# Changes to a minibinder against a HEAT repeat protein

The target was a HEAT repeat domain-containing protein from Streptomyces rochei.

Target sequence: ERWPDREDAYTTVLDTARNPNTNDDTRDVAVRVLAERWPDREDAYTTVLDTARNPNTNDDTRDVAVQALGEWWSDREDAYTTVLDIARNPNTNDDTRTAAVRALGEQWPDREDTYTTVLDIARNPNAASRGFAMHVLGDRWPDRE

Starting binder: RRRRRRERLWELAEALLRRYMDSGFARSPDDRLLIIIIFIYFYDAFEESVEEVEDEEGLEKAFEQFAYLFREYLARFRERRRRRRRRRHRRQ

Modelled complex:
Amino acid sequence: ERWPDREDAYTTVLDTARNPNTNDDTRDVAVRVLAERWPDREDAYTTVLDTARNPNTNDDTRDVAVQALGEWWSDREDAYTTVLDIARNPNTNDDTRTAAVRALGEQWPDREDTYTTVLDIARNPNAASRGFAMHVLGDRWPDRE
Amino acid sequence: RRRRRRERLWELAEALLRRYMDSGFARSPDDRLLIIIIFIYFYDAFEESVEEVEDEEGLEKAFEQFAYLFREYLARFRERRRRRRRRRHRRQ
């Protein structure tokens, strides 16, 4: 039995991250490893981006994808707009919204749309993420009104 | 000679991988794939770390660090899985 070469390793991880039938735990690790090891591969980026954009992706894998976009591709405009749209979408579940707000505050604090989005969540009395959004406001924008 | 040392380290790494693949941890094809992906991650890091290492003792220490990290990540993975399940329960 031979261990695959470096390109075979990439293809294995990429295919695992792309396969919605892979169990949640394995897919989470694949998405995380894909982003950490191969952030310069365009296929790795688009795979993680598509994972975050697909609302049918299981919640844990989607959360990992959202965090990976902020951590490894904060310089990509469509990564930013994807995470921003997730935070703004009323159908986003609470854990995924919290992951999006965390990524926004950590990686894009200087964007005006980030500030207004986090503020809108903090002002929403029905938002489950309200408390976390208020924390991010105080942490990242302590002097803003 | 350097190639022979690398082949021996690869054989040890393969034996470690096989031990986990034959364990109760690897209950499904997806569990096996998980083990393979974590192995890839840490073995690649190990190979990079020893590109410049020429002495046997240095190679053995680096390999033992790889084996330790591989085992520790798999052990910690079970804890992350438990925390994820608790988060889902609280949400419901």
């Amino acid at each position: 039995e031979r261990w695959p070469d470096r390109e075979d390793a990439y293809t294995t991880v990429l295919d695992t991250a792309r396969n919605p039938n892979t169990n949640d735990d394995t897919r989470d690790v694949a998405v995380r490893v894909l982003a950490e090891r191969w952030p310069d591969r365009e296929d790795a980026y688009t795979t993680v981006l598509d994972t975050a954009r697909n609302p049918n992706t299981n919640d844990d894998t989607r959360d990992v994808a959202v965090q990976a976009l902020g951590e490894w591709w904060s310089d990509r405009e469509d990564a930013y707009t994807t995470v921003l749209d997730i935070a703004r979408n009323p159908n986003t579940n609470d854990d995924t919204r919290t992951a999006a707000v965390r990524a926004l505050g950590e990686q894009w604090p200087d964007r005006e749309d980030t500030y207004t989005t986090v503020l809108d969540i903090a002002r929403n009395p029905n938002a489950a993420s309200r408390g976390f959004a208020m924390h991010v406001l105080g942490d990242r924008w302590p002097d803003r009104e | 000679r350097r190639r022979r040392r690398r082949e021996r380290l690869w054989e040890l790494a393969e034996a470690l991988l096989r031990r986990y693949m034959d364990s109760g941890f690897a209950r499904s094809p997806d569990d096996r794939l998980l083990i393979i992906i974590i192995f890839i991650y840490f073995y690649d890091a190990f190979e990079e770390s020893v590109e410049e290492v020429e002495d046997e003792e240095g190679l053995e220490k680096a390999f033992e660090q790889f084996a330790y990290l591989f085992r520790e990540y798999l052990a910690r993975f079970r804890e992350r899985r438990r925390r994820r399940r608790r988060r889902r329960h609280r949400r419901q």

All structures and binding changes here were computed from predicted interfaces, not measured.

## R to A at position 81

Carrying A81, the binder was predicted to attach less firmly than the starting design, which remained the incumbent. In the binder's third helix, R81 had formed a salt bridge with target D25. Alanine only grazed that residue, and losing the polar contact probably cost binding.

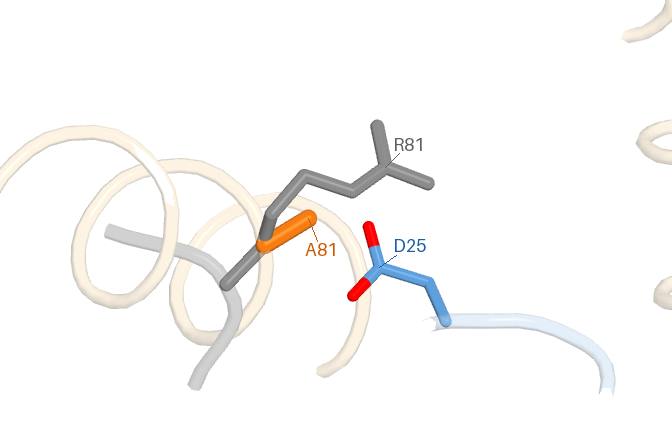
R to A at position 81 beside target D25, with the old side chain gray, the new orange and target residues blue. Dashes in these pictures mark polar contacts in a single prediction; the text follows the consensus of the predictions, so the two can differ.

## W to K at position 10, Y to S at 41, L to D at 69

With these changes, the modelled binder appeared to bind less tightly. Binder K10 still met target W3, and position 69 stayed off the interface. Binder S41 kept tyrosine's contact with target V33 but lost its hydrogen bond to target E36, one possible cause among several.

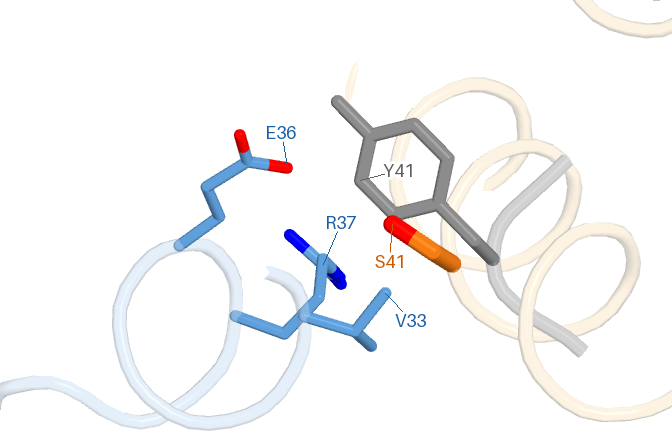
Y to S at position 41, with target V33, E36 and R37.

## E to G at position 14, S to L at 28, Y to H at 73

Predicted binding fell far below the incumbent's, and the binder could not be placed reliably. Binder E14 and Y73 had only brushed target E1 and R32, respectively, while loop residue S28 had no lasting contact. These contacts did not explain the loss.

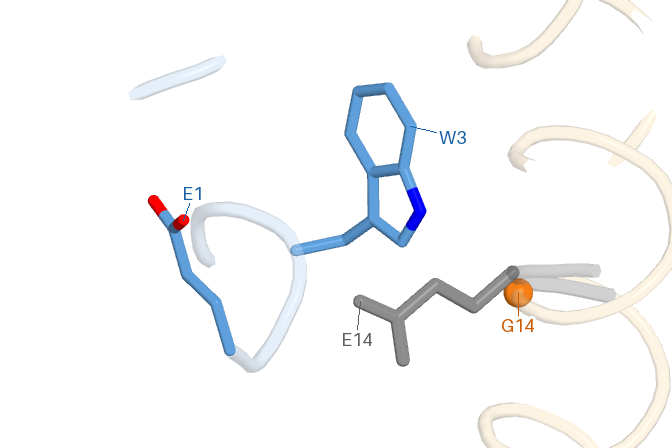
E to G at position 14, with target E1 and W3.

## D to I at position 44

Carrying I44, the predicted complex appeared more stable, and this design became the incumbent. In the binder's second helix, aspartate had formed a salt bridge with target R37. Isoleucine instead lay against target R6 and W38, suggesting that packing was worth more here than the charge pair.

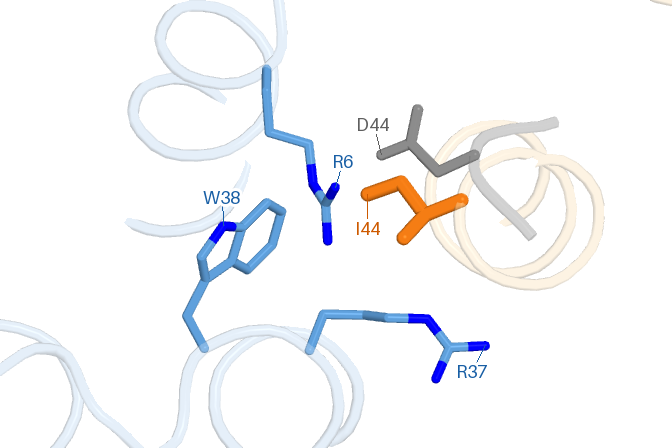
D to I at position 44, with target R6, R37 and W38.

## W to R at position 10

This change was predicted to leave binding about unchanged, and the incumbent stayed. In the binder's first helix, tryptophan had rested against target R2 and W3. Arginine made no lasting contact, so the ring seemed dispensable.

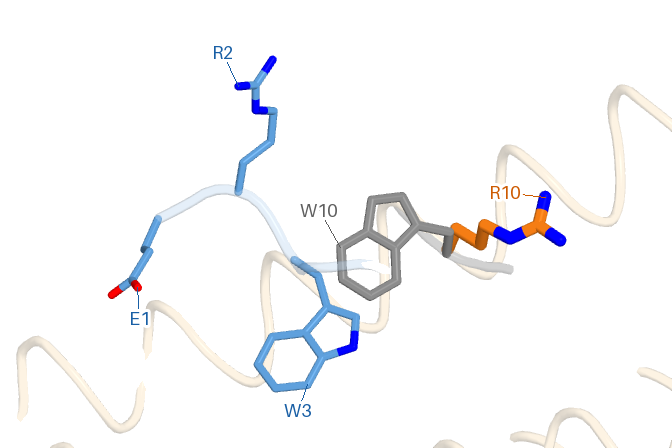
W to R at position 10, with target E1, R2 and W3.

## L to F at position 34, R to I at 81, R to N at 84

So changed, the binder was expected to attach about as firmly as the incumbent. Binder F34 added target D25 to leucine's contacts with target T26 and V29. Binder I81 lost an already faint contact, and N84 gave up salt bridges to target D25 and D60. Gains and losses may have cancelled.

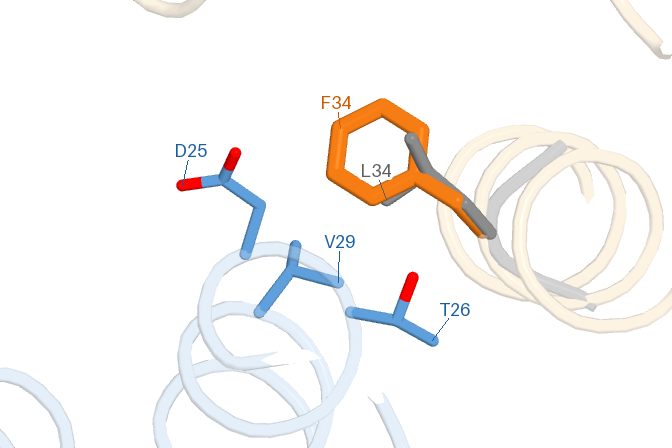
L to F at position 34, with target D25, T26 and V29.

## L to Y at position 34

With Y34, the modelled binder appeared to bind about as tightly, and the incumbent stayed. Like phenylalanine, tyrosine reached target D25 as well as T26 and V29. The site apparently had room for a ring without rewarding it.

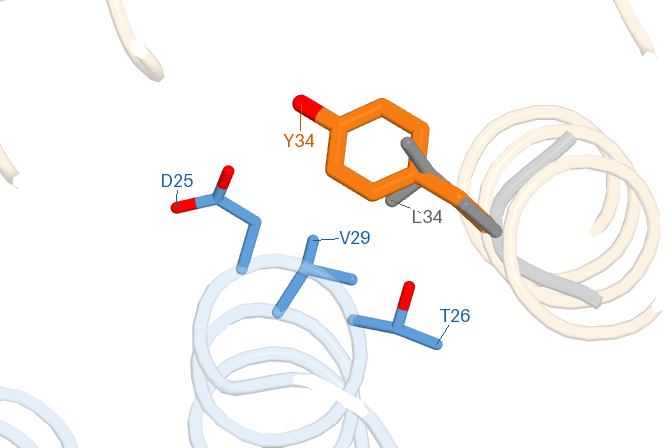
L to Y at position 34, with target D25, T26 and V29.

## F to V at position 39

V39 sent predicted binding far below the incumbent's. Binder F39 had lain against target W3, and with valine no dependable complex emerged. The smaller, branched side chain may have failed to support that tryptophan, or may have unsettled the binder's helix.

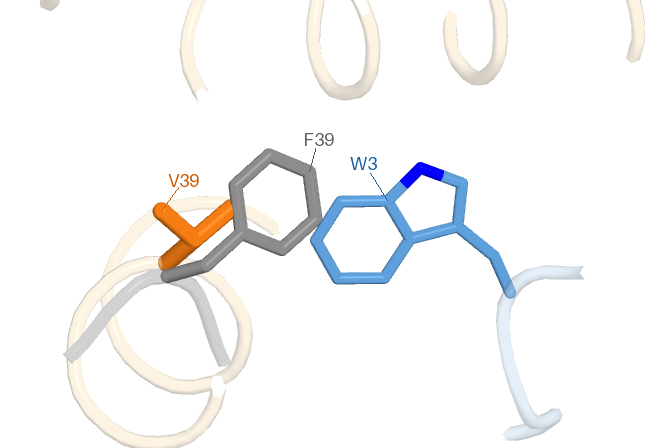
F to V at position 39, with target W3.

## I to G at position 37

Carrying G37, the predicted complex appeared far less stable, and the binder's placement became uncertain. Binder I37 had nestled among target V13, T16, A30 and V33. Glycine has no side chain to fill this largely hydrophobic patch and also tends to weaken helices.

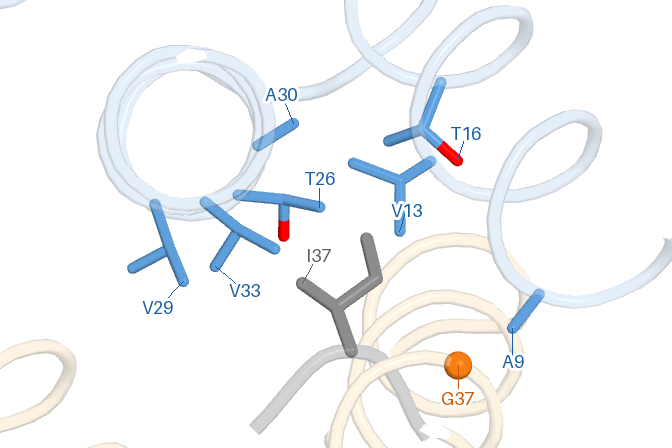
I to G at position 37, with target residues including V13, T16, A30 and V33.

## Y to H at position 41

H41 was predicted to make a better binder, and this design became the incumbent. Both rings contacted target V33, E36 and R37, but histidine traded tyrosine's hydrogen bond to target E36 for an additional one to target R37. The compact polar ring perhaps fitted this partly charged surface better.

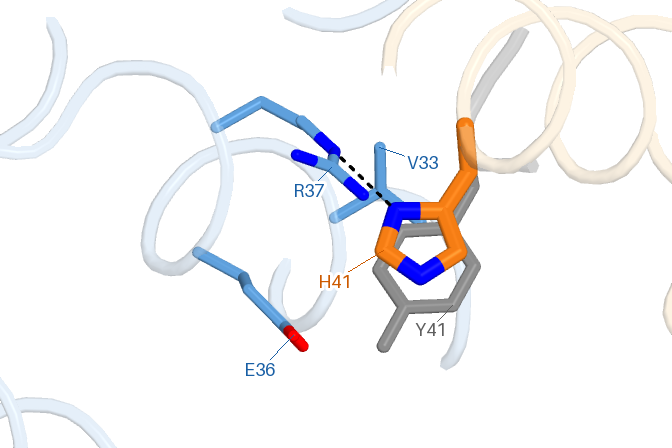
Y to H at position 41, with target V33, E36 and R37.

## W to R at position 10, I to K at 36, Y to G at 43

Carrying these changes, the binder was expected to attach more firmly, and it became the incumbent. Binder R10 retained contact with target W3, K36 newly reached target T12, and G43 largely relinquished tyrosine's contact with target W3.

Meanwhile, binder A13 met target W3, and binder E14 touched target R2 and hydrogen-bonded to the backbone of target W3. Removing two large rings may have let the target's N-terminus settle differently. R10 alone had been neutral earlier, and no single change could be credited.

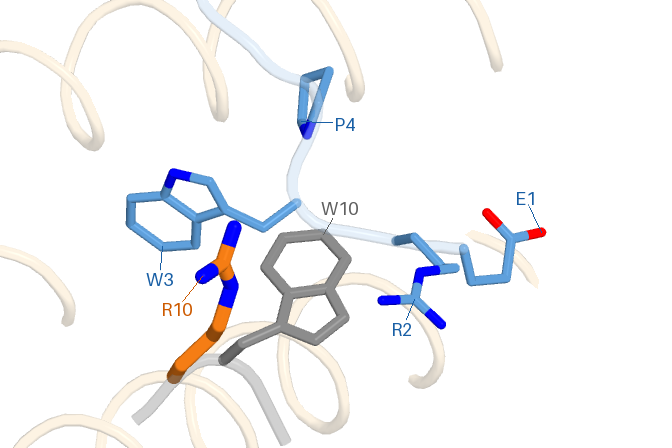
W to R at position 10, with target E1, R2, W3 and P4.

## R to K at position 10, E to D at 14, I to G at 37

With these changes, the modelled binder appeared to bind far less tightly and had no reliable placement. Binder R10 and E14 had engaged target W3, and binder I37 had filled the hydrophobic patch. G37 alone had caused a similar collapse, making it the likeliest cause.

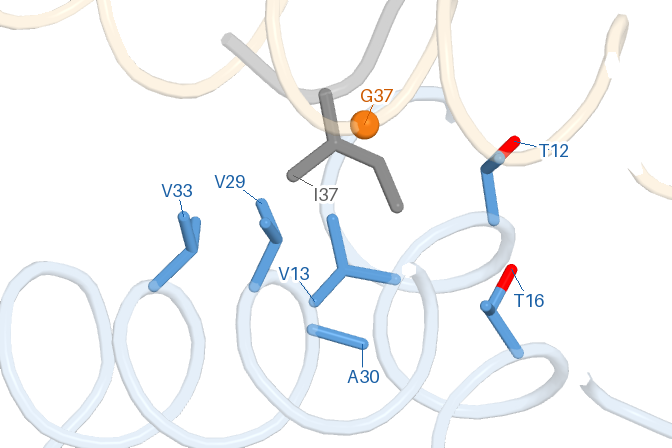
I to G at position 37, with target residues including V13, T16, A30 and V33.

## R to H at position 91

H91 left predicted binding essentially flat, and the incumbent stayed. Neither side chain, near the binder's C-terminus, made lasting contact with the target.

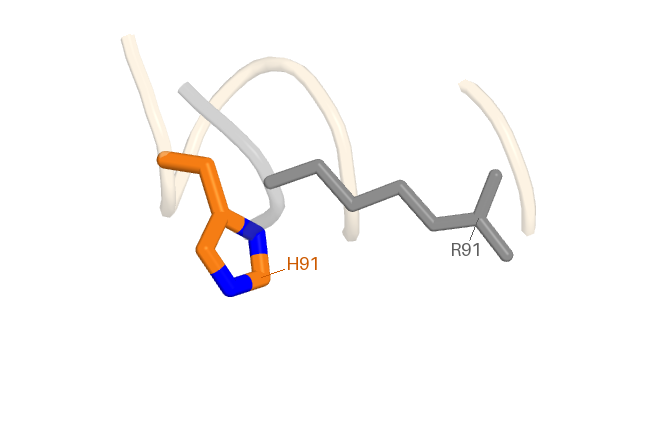
R to H at position 91, with the old binder laid onto the new pose and no target residue close enough to draw.

## I to T at position 44, F to Y at 46, E to D at 48

The predicted complex appeared about as stable as the incumbent, which stayed. Binder T44 kept contact with target R6 and R37 but lost W38. The shorter binder D48 kept a salt bridge to target R6 but lost the one to R37. Binder Y46 met target W3 more fully than phenylalanine had, possibly compensating.

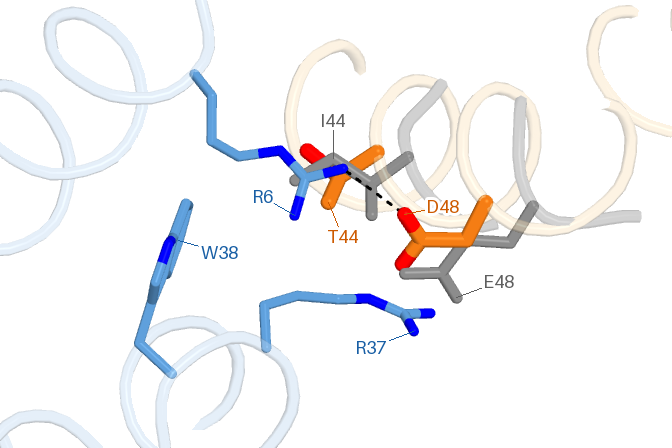
I to T at position 44 and E to D at 48, with target R6, R37 and W38.

## I to M at position 44

M44 was predicted to leave binding about unchanged and was not kept. Methionine preserved isoleucine's contacts with target R37 and W38 but lost target R6. The site seemed to accept uncharged side chains of several shapes.

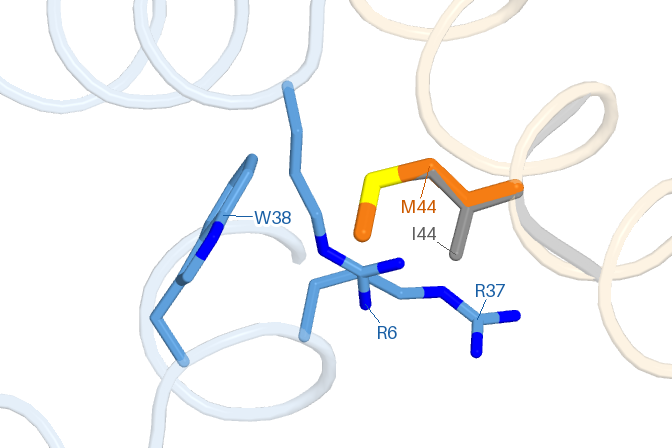
I to M at position 44, with target R6, R37 and W38.

## R to S at position 81

Carrying S81, the binder was expected to attach about as firmly, and the incumbent stayed. A hydrogen bond to target D25 replaced the salt bridge. Serine's hydroxyl may have supplied what alanine lacked, although I81, with no such bond, had been tolerated alongside other changes.

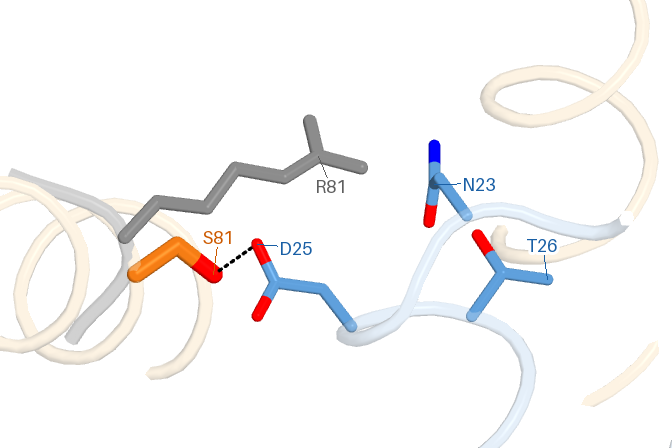
R to S at position 81, with target N23, D25 and T26.

## L to P at position 33, L to M at 34, K to G at 36

With these changes, the modelled binder appeared to bind less tightly. Binder P33 only skimmed target T26, M34 lost leucine's contact with target V29, and G36 no longer reached target T12. Binder D30 also lost contact with target T22. Proline and glycine may have distorted the second helix, but the effects could not be separated.

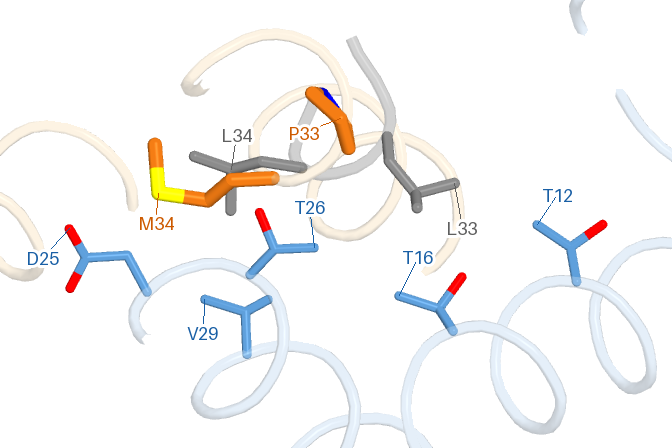
L to M at position 34 and L to P at 33, with target T12, T16, D25, T26 and V29.

## What the target wanted from a binder

The best design carried R10, K36, H41, G43 and I44, and was predicted to bind far better than the start, with a confidently modelled interface.

Final binder: RRRRRRERLRELAEALLRRYMDSGFARSPDDRLLIKIIFIHFGIAFEESVEEVEDEEGLEKAFEQFAYLFREYLARFRERRRRRRRRRHRRQ

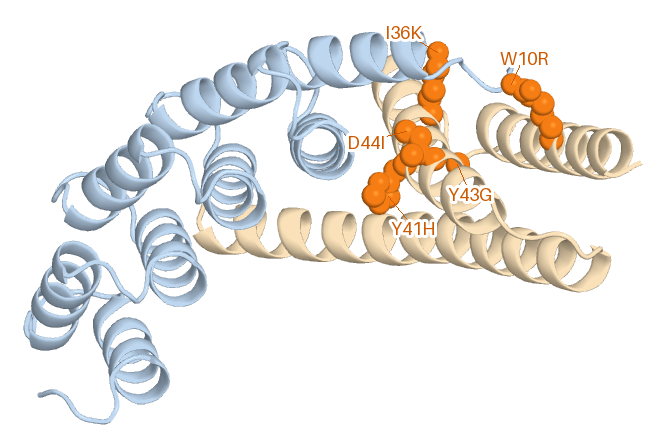
The final complex, with the target pale blue, the binder pale orange and side chains that differ from the start as orange spheres.

The predictions favored a hydrophobic face on the binder's second helix, with I37 among target V13, T16, A30 and V33, and F39 against target W3. Binder position 44 favored an uncharged side chain near target R37 and W38, and position 41 a compact, hydrogen-bonding histidine. Binder position 34 accepted leucine or an aromatic ring over target T26 and V29. Binder R10, K36 and G43 helped as a set.

Around this core, binder E14 and D30 hydrogen-bonded to the target's backbone, binder E48 paired with target R6 and R37, and binder R81 and R84 paired with target D25, though serine sufficed at 81. The predictions disfavored glycine at binder position 37, valine at 39, aspartate at 44 and alanine at 81, and, less certainly, proline and glycine together early in the second helix.